Biochemist: The target is a bacterial carrier domain-containing protein: MATELTPTEKIIRDFLLEEILYDKQLADLGPQDLLLENELMDSISIMQTVAFCEQIFEISIPEEELLPDHFENIRAISQLVERQLADKRASQ

The starting nanobody, numbered sequentially along its chain, is: QVQLVESGGGSVQPGESLRLSCQASGRSFDIFVFAWYRQAPGKQRELVARINVADITKYGDSAWGRFTISRDNTRNTVYLQMTSLNVEDTAVYYCNGQTPPSVITGESYDYWGRGTQVTVSS

Folding the sequences together gives this model.
């Protein structure tokens, strides 16, 4: 099955590979590859990812959204970001 | 490294339209926040338009309602569509690209093009 990333997923994947998981020597990450259950990310790297997303997408991720399910894979993180972007665009 | 090259400048008459392009070369185009700035003779450089990775835009007061910034990540290109040009729009227009600081190194990047001249005269 071909894995096609959305633009938001590509930005998140590249950040994870380059900034978070650079020492794991991963060539790529698919959008449904497990990040938490494979112990690739921990609470520190989750918060770094939140900070990156808030800065680059210019959004605010509420504390209530910092749930394990929202960080289980790239697609979940992207969906969280897209929900916050939709809220921001609606309040223009 | 990233290089920004502007094009599309030139001379036009008041009321006409012009489209500027900024071609970015290098990696990480998708994470850049891009902007167009301009500097007229004797004036300070000023923001014209800004666009983030999610196409959220902001415009300077002089550009509001007349100019549109956009980006095409597949072509690594940023555009500035200018309409209803007047003589006060005469300036060198600069493309700017910025990234957030790296969580590993703390490094951030701030790149500028060389500029393209826009002249509006009758």
């Amino acid at each position: 099955m071909a894995t096609e990333l959305t633009p938001t997923e590509k930005i998140i994947r590249d950040f994870l590979l380059e900034e978070i998981l650079y020492d794991k020597q991963l060539a790529d990450l698919g959008p449904q590859d497990l990040l938490l259950e494979n112990e690739l990310m921990d609470s520190i790297s989750i918060m770094q990812t939140v900070a990156f997303c808030e800065q680059i997408f210019e959004i605010s991720i509420p504390e209530e959204e910092l749930l394990p399910d929202h960080f289980e894979n790239i697609r979940a993180i992207s969906q969280l970001v897209e929900r916050q972007l939709a809220d921001k665009r609606a309040s223009q | 490294q990233v290089q920004l090259v502007e094009s599309g400048g030139g001379s036009v008459q008041p009321g006409e339209s012009l489209r500027l392009s900024c071609q970015a070369s290098g990696r990480s185009f998708d994470i850049f926040v891009f902007a167009w700035y301009r500097q007229a003779p004797g004036k300070q450089r000023e923001l014209v338009a800004r666009i983030n990775v999610a196409d959220i835009t902001k415009y300077g007061d002089s550009a509001w309602g007349r100019f549109t910034i956009s980006r095409d990540n597949t072509r690594n290109t940023v555009y500035l569509q200018m309409t209803s040009l007047n003589v006060e729009d005469t300036a060198v227009y600069y493309c700017n690209g910025q990234t957030p600081p790296s969580v590993i190194t703390g490094e951030s990047y701030d790149y500028w093009g060389r500029g393209t001249q826009v002249t509006v005269s009758s």

Structural biologist: Every structure and effect on binding here is computed rather than measured.

Biochemist: Were the binder to carry p.Val103Ile/p.Ile104Arg, how would it fare against the starting design?

Structural biologist: Likely better, so this becomes the baseline. Both CDR3 positions keep their backbone hydrogen bonds to target Glu19. The longer Ile103 still packs on target Phe15 and now reaches Gln48. Arg104 gives up packing on target Glu19, stays against Tyr22 and adds a hydrogen bond to the Glu18 backbone. A positive side chain plausibly suits this acidic stretch, though either swap could supply the gain.

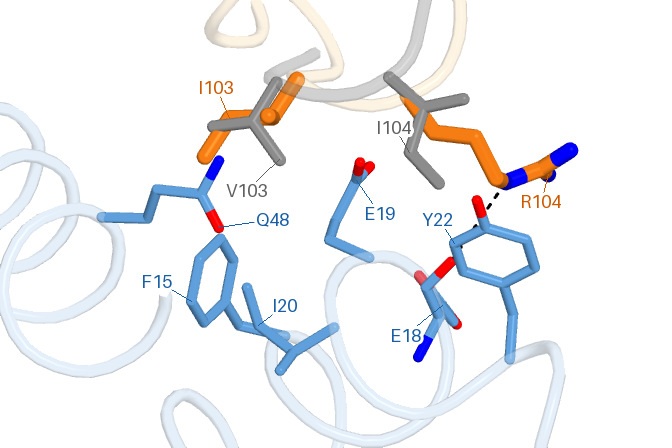
Swaps p.Val103Ile/p.Ile104Arg near target Phe15, Glu18, Glu19, Tyr22 and Gln48, with old side chains gray, new ones orange and target residues blue. The close-ups each come from a single predicted structure, whose polar contacts are dashed; the description keeps to bonds found in a majority of the models.

Biochemist: Where does p.Asn52Arg/p.Val53Trp land relative to the baseline?

Structural biologist: Far below it in the prediction, with no dependable binding pose. In CDR2, Asn52 hydrogen-bonds to target Glu58, while Val53 nestles against target Ile11, Ile56 and Phe57. Both replacements are much bigger and may crowd that site.

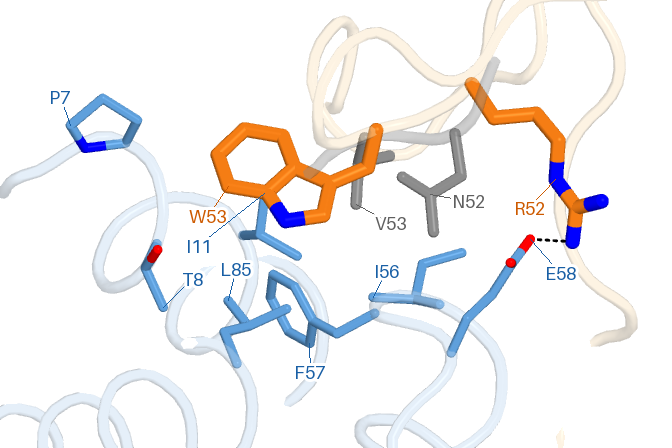
Swaps p.Asn52Arg/p.Val53Trp near target Ile11, Ile56, Phe57 and Glu58.

Biochemist: Is predicted binding lower or higher after p.Asp30Arg/p.Arg104Leu?

Structural biologist: Much lower, and the binder's placement becomes uncertain. Asp30 in CDR1 only grazes target Lys10 and Ile11, but arginine there might repel the lysine. Leucine at 104 cannot form side-chain hydrogen bonds, although the starting isoleucine holds a pose without them.

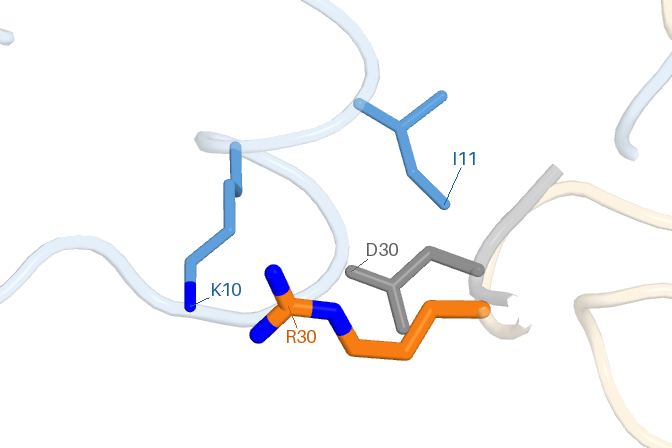
Swap p.Asp30Arg, overlaid on the earlier pose, beside target Lys10 and Ile11.

Biochemist: How would a binder carrying p.Val53Phe/p.Pro101Tyr/p.Arg104Val fare?

Structural biologist: Likely far worse, with no convincing complex. Phenylalanine may overfill Val53's hydrophobic site, and valine lacks Arg104's reach. Pro101 only brushes target Gln55, but its ring may help shape CDR3.

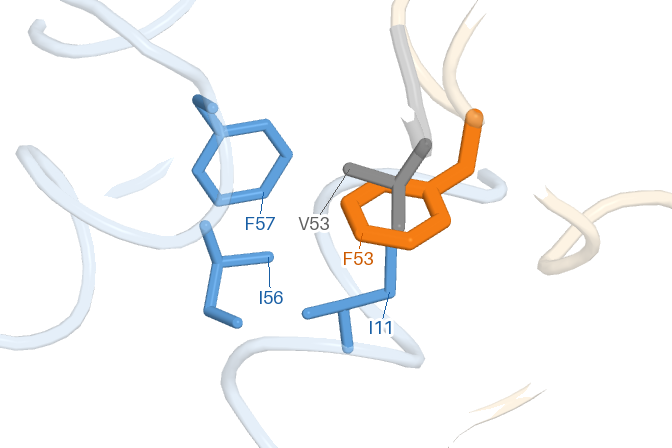
Swap p.Val53Phe among target Ile11, Ile56 and Phe57.

Biochemist: Where does p.Asn52Leu/p.Ile56Val land?

Structural biologist: Far below the baseline, with no reliable pose predicted. Leucine resembles Asn52 in size but cannot replace its side-chain polarity beside target Glu58. The binder's Ile56, which rests on target Lys88, is shortened too, so the cause stays open.

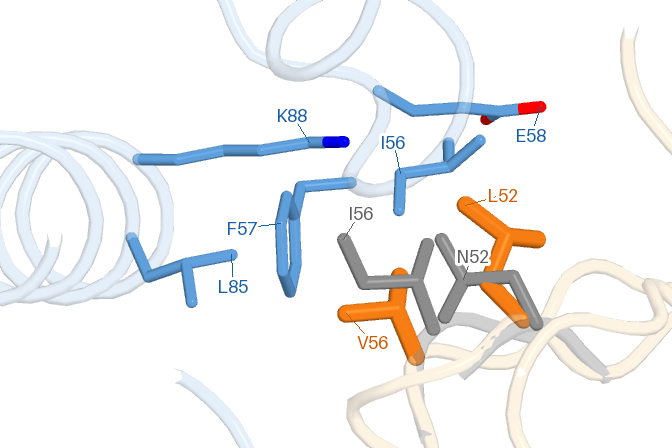
Swaps p.Asn52Leu/p.Ile56Val near target Glu58 and Lys88.

Biochemist: Does p.Arg50Ser/p.Ile103Phe/p.Arg104Tyr lower or raise predicted binding?

Structural biologist: It lowers it sharply, leaving the docking unresolved. Serine cannot make Arg50's salt bridge to target Glu58, and two aromatic rings may disturb the CDR3 backbone where it bonds to target Glu19.

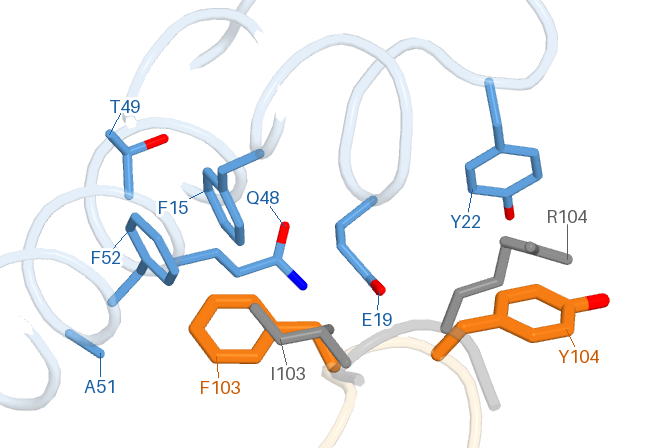
Swaps p.Ile103Phe/p.Arg104Tyr near target Phe15, Glu19, Tyr22 and Gln48.

Biochemist: Were the binder to carry p.Val33Thr/p.Ile56Asp/p.Ser108Asp, how would it compare?

Structural biologist: Likely better, and all three swaps enter the baseline. Where the binder's Ile56 simply leans on target Lys88, Asp56 forms salt bridges with both Lys88 and Arg89, on a positively charged stretch of helix. Positions 33 and 108 make no lasting contact before or after. Charge pairing is the natural inference, but this trial does not isolate it.

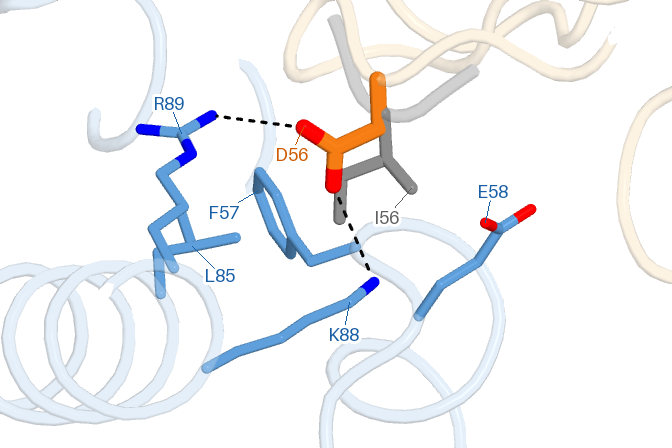
Swap p.Ile56Asp beside target Lys88 and Arg89.

Biochemist: Where does p.Asp30Leu/p.Arg104Tyr fall?

Structural biologist: Far below the baseline, and no firm pose is predicted. Asp30 only skims target Ile11, so its direct contact explains little. Tyrosine may be a poor fit where the flexible Arg104 meets target Glu18, Glu19 and Tyr22.

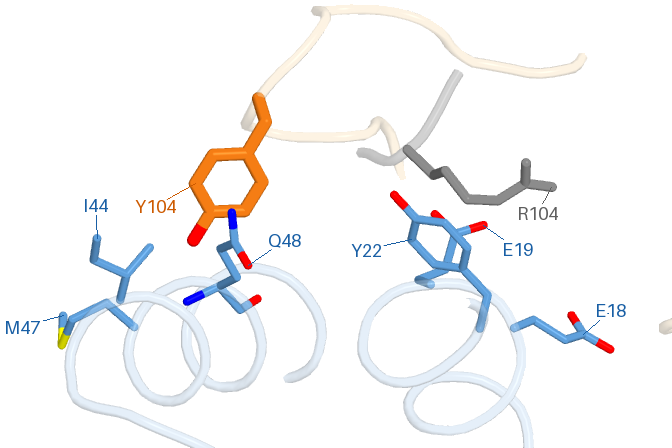
Swap p.Arg104Tyr, overlaid on the earlier pose, near target Glu18, Glu19 and Tyr22.

Biochemist: Is binding expected to be lower or higher with p.Asn52Tyr/p.Arg104Phe?

Structural biologist: Much lower, without a settled pose. Rings replace polar side chains at two anchors, Asn52 at target Glu58 and Arg104 by target Glu18. Phenylalanine could in principle stack on target Tyr22, but this pair shows no such benefit.

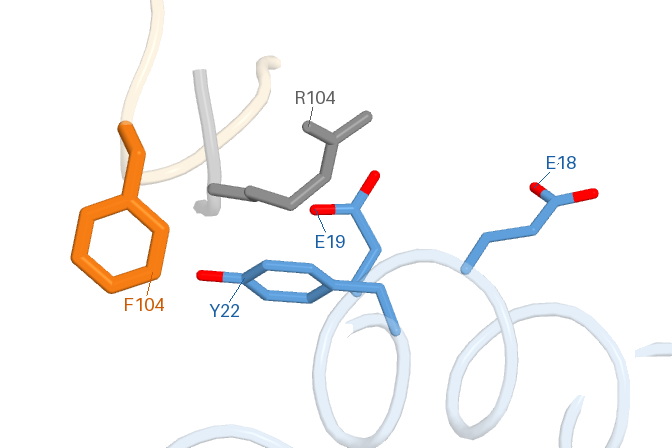
Swap p.Arg104Phe, overlaid on the earlier pose, near target Glu18, Glu19 and Tyr22.

Biochemist: How would the binder fare with p.Ile31Trp/p.Arg50Asn/p.Ala54Asp?

Structural biologist: Likely far worse, with its position on the target unclear. Tryptophan adds bulk where Ile31 touches target Ile11, and asparagine removes the charge paired with target Glu58. Ala54 lies against target Leu85, with a backbone hydrogen bond to Arg89, and aspartate may be unwelcome beside that leucine.

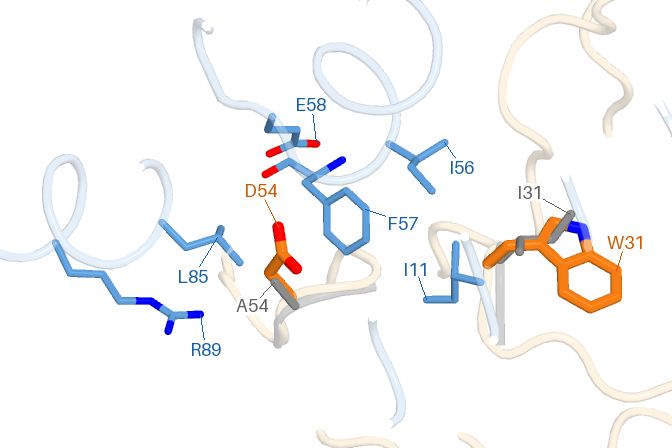
Swaps p.Ile31Trp/p.Ala54Asp, overlaid on the earlier pose, near target Ile11, Leu85 and Arg89.

Biochemist: Where does p.Asn52His/p.Asp56Glu land?

Structural biologist: Far below the baseline, with no trustworthy complex modelled. Histidine can still hydrogen-bond, and glutamate keeps the charge facing target Lys88 and Arg89. Both are larger, though, so geometry may matter as much as chemical type at one or both sites.

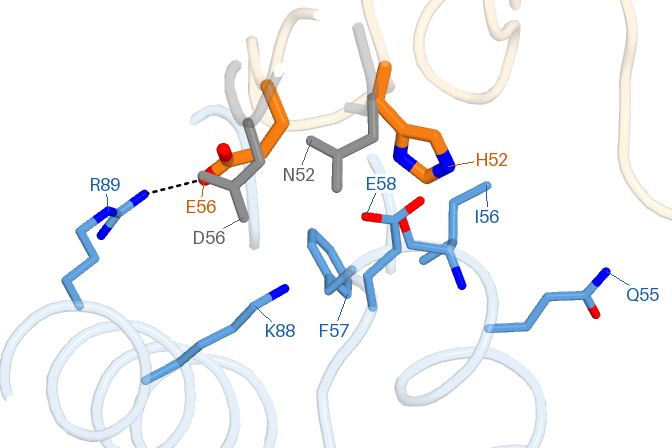
Swaps p.Asn52His/p.Asp56Glu near target Glu58, Lys88 and Arg89.

Biochemist: Is predicted binding lower or higher after p.Arg50Leu/p.Asn52Gly?

Structural biologist: Much lower, and no clear pose emerges. These swaps remove both side chains that hold target Glu58, one by a salt bridge and the other by a hydrogen bond. That suggests the glutamate is an important anchor.

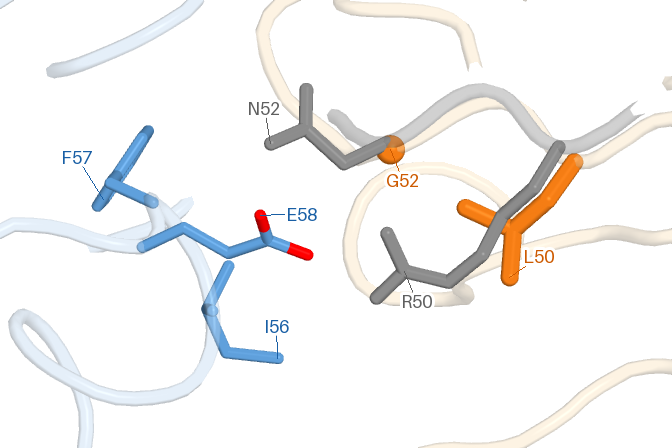
Swaps p.Arg50Leu/p.Asn52Gly beside target Glu58.

Biochemist: Were the binder to carry p.Asp30Thr/p.Pro100Trp, how would it do?

Structural biologist: Likely worse, though it still docks. Thr30 grazes target Ile11 just as aspartate does. Pro100 in CDR3 sits against target Phe52, Gln55 and Ile56, whereas tryptophan keeps the first two and trades Ile56 for Ala51. The compact proline may fit better or stiffen the loop, but losing Asp30's charge could also count.

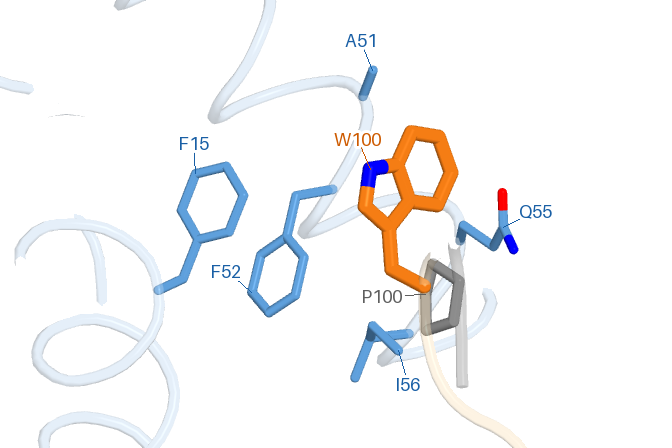
Swap p.Pro100Trp near target Ala51, Phe52, Gln55 and Ile56.

Biochemist: Where does p.Asp55Gly/p.Lys58Asn stand against the baseline?

Structural biologist: Above it in the prediction, so both swaps are kept. Neither CDR2 position touches the target consistently before or after, and the binder's Asp56 even loses its salt bridge to target Lys88. The contacts do not explain the gain, though glycine might ease the loop's turn.

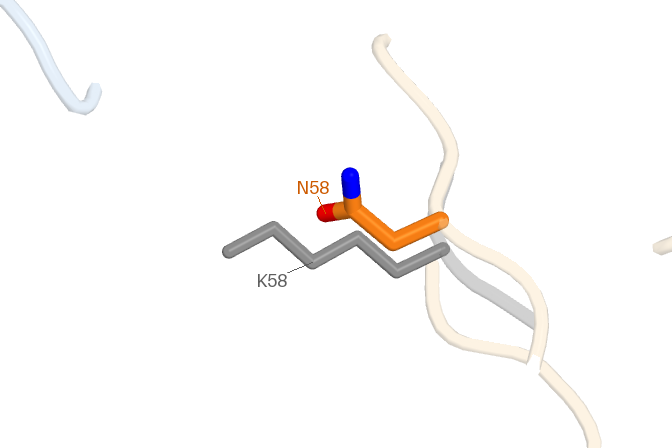
Swap p.Lys58Asn, with no target residue close enough to draw.

Biochemist: Does p.Gln98Asp/p.Tyr109Gly lower or raise predicted binding?

Structural biologist: Neither; it is essentially the same, and the baseline stays. These CDR3 positions have no stable target contact either way, yet CDR1 contacts shift. The binder's Arg27 gains a salt bridge to target Glu19, its Asp30 nears the like-charged target Asp14, and its Ile31 leaves target Ile11 and Ile56 for Phe52. Gains and losses may cancel.

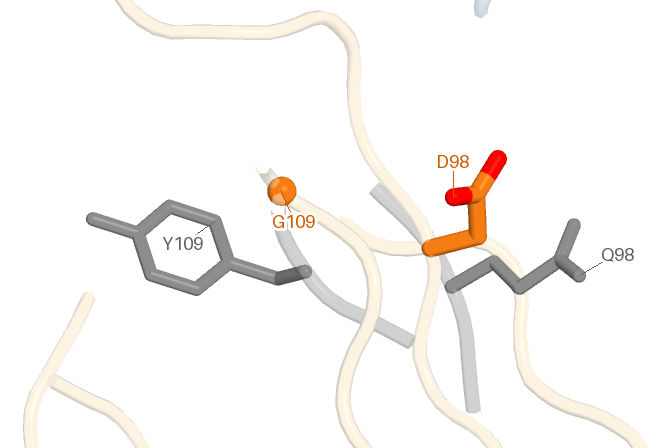
Swaps p.Gln98Asp/p.Tyr109Gly, with no target residue close enough to draw.

Biochemist: How would a binder with p.Thr99Pro/p.Thr105Arg/p.Glu107Asp fare?

Structural biologist: Likely worse. None of these CDR3 positions holds the target in either design. However, the binder's Pro100 loses target Gln55 and Ile56, and its Ile31 also loses that isoleucine, while its Pro101 picks up Gln55. A reshaped loop may loosen the hydrophobic packing.

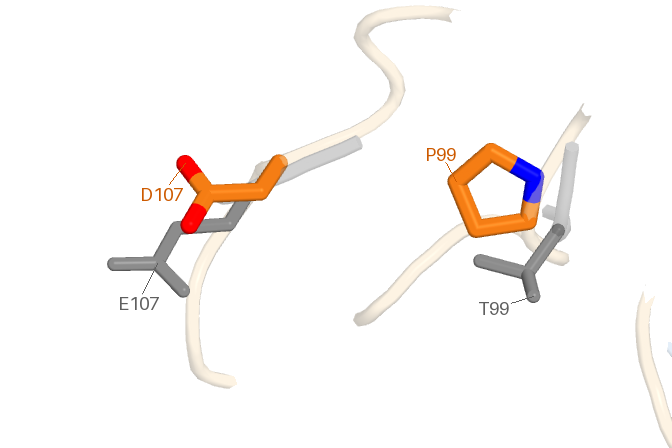
Swaps p.Thr99Pro/p.Glu107Asp, with no target residue close enough to draw.

Biochemist: Where does p.Val53Phe/p.Ser102Leu/p.Ile103Tyr land?

Structural biologist: Far below the baseline, with no credible pose predicted. Leucine removes the hydroxyl with which Ser102 can hydrogen-bond to target Glu19. Rings also replace Val53 and Ile103, which already lie against target Phe57 and Phe15 respectively and may have little spare room.

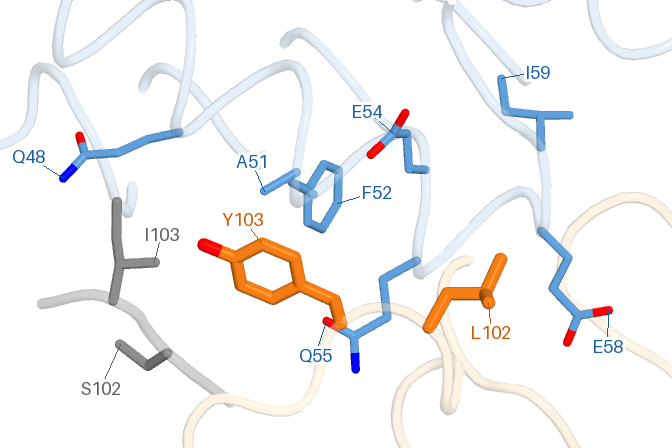
Swaps p.Ser102Leu/p.Ile103Tyr, overlaid on the earlier pose, near target Gln48, Phe52 and Gln55.

Biochemist: Which design comes out best overall?

Structural biologist: The one carrying p.Val33Thr/p.Asp55Gly/p.Ile56Asp/p.Lys58Asn/p.Val103Ile/p.Ile104Arg/p.Ser108Asp. It is predicted to bind far better than the start, although its modelled interface is only moderately confident.

Its sequence is: QVQLVESGGGSVQPGESLRLSCQASGRSFDIFTFAWYRQAPGKQRELVARINVAGDTNYGDSAWGRFTISRDNTRNTVYLQMTSLNVEDTAVYYCNGQTPPSIRTGEDYDYWGRGTQVTVSS

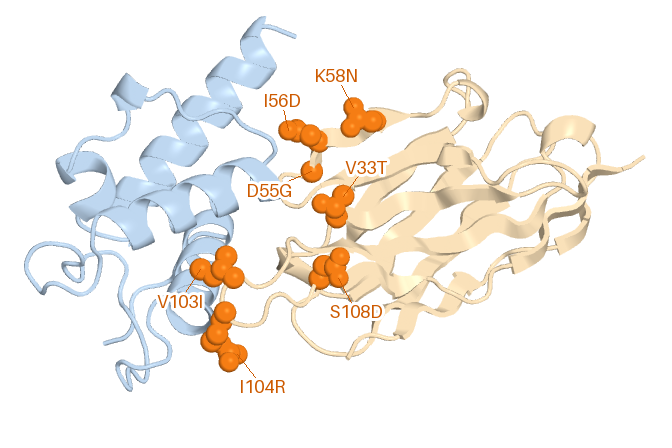
The whole final complex, with the target pale blue, the binder pale orange and side chains that differ from the start as orange spheres.

Biochemist: What does this target want from a binder?

Structural biologist: The predictions favor compact hydrophobic side chains flanked by polar anchors. The binder's Ile31, Val53 and Pro100 cover a patch made of target Ile11, Phe52, Ile56 and Phe57, with the small Ala54 against target Leu85. Target Glu58 takes a positive Arg50 and a short, polar Asn52. Target Glu19 takes hydrogen bonds from Ser102 and the backbones of Ile103 and Arg104, whose side chains rest on target Phe15 and Tyr22 respectively. At the edges, the binder's acidic Asp30 and Asp56 pair with target Lys10 and Arg89.

The predictions disfavor aromatic bulk at binder positions 31, 53, 100, 103 and 104, replacing Arg50 or Asn52, and CDR3 changes that loosen packing on target Ile56. Every trial combines swaps, so these preferences are inferences about each position.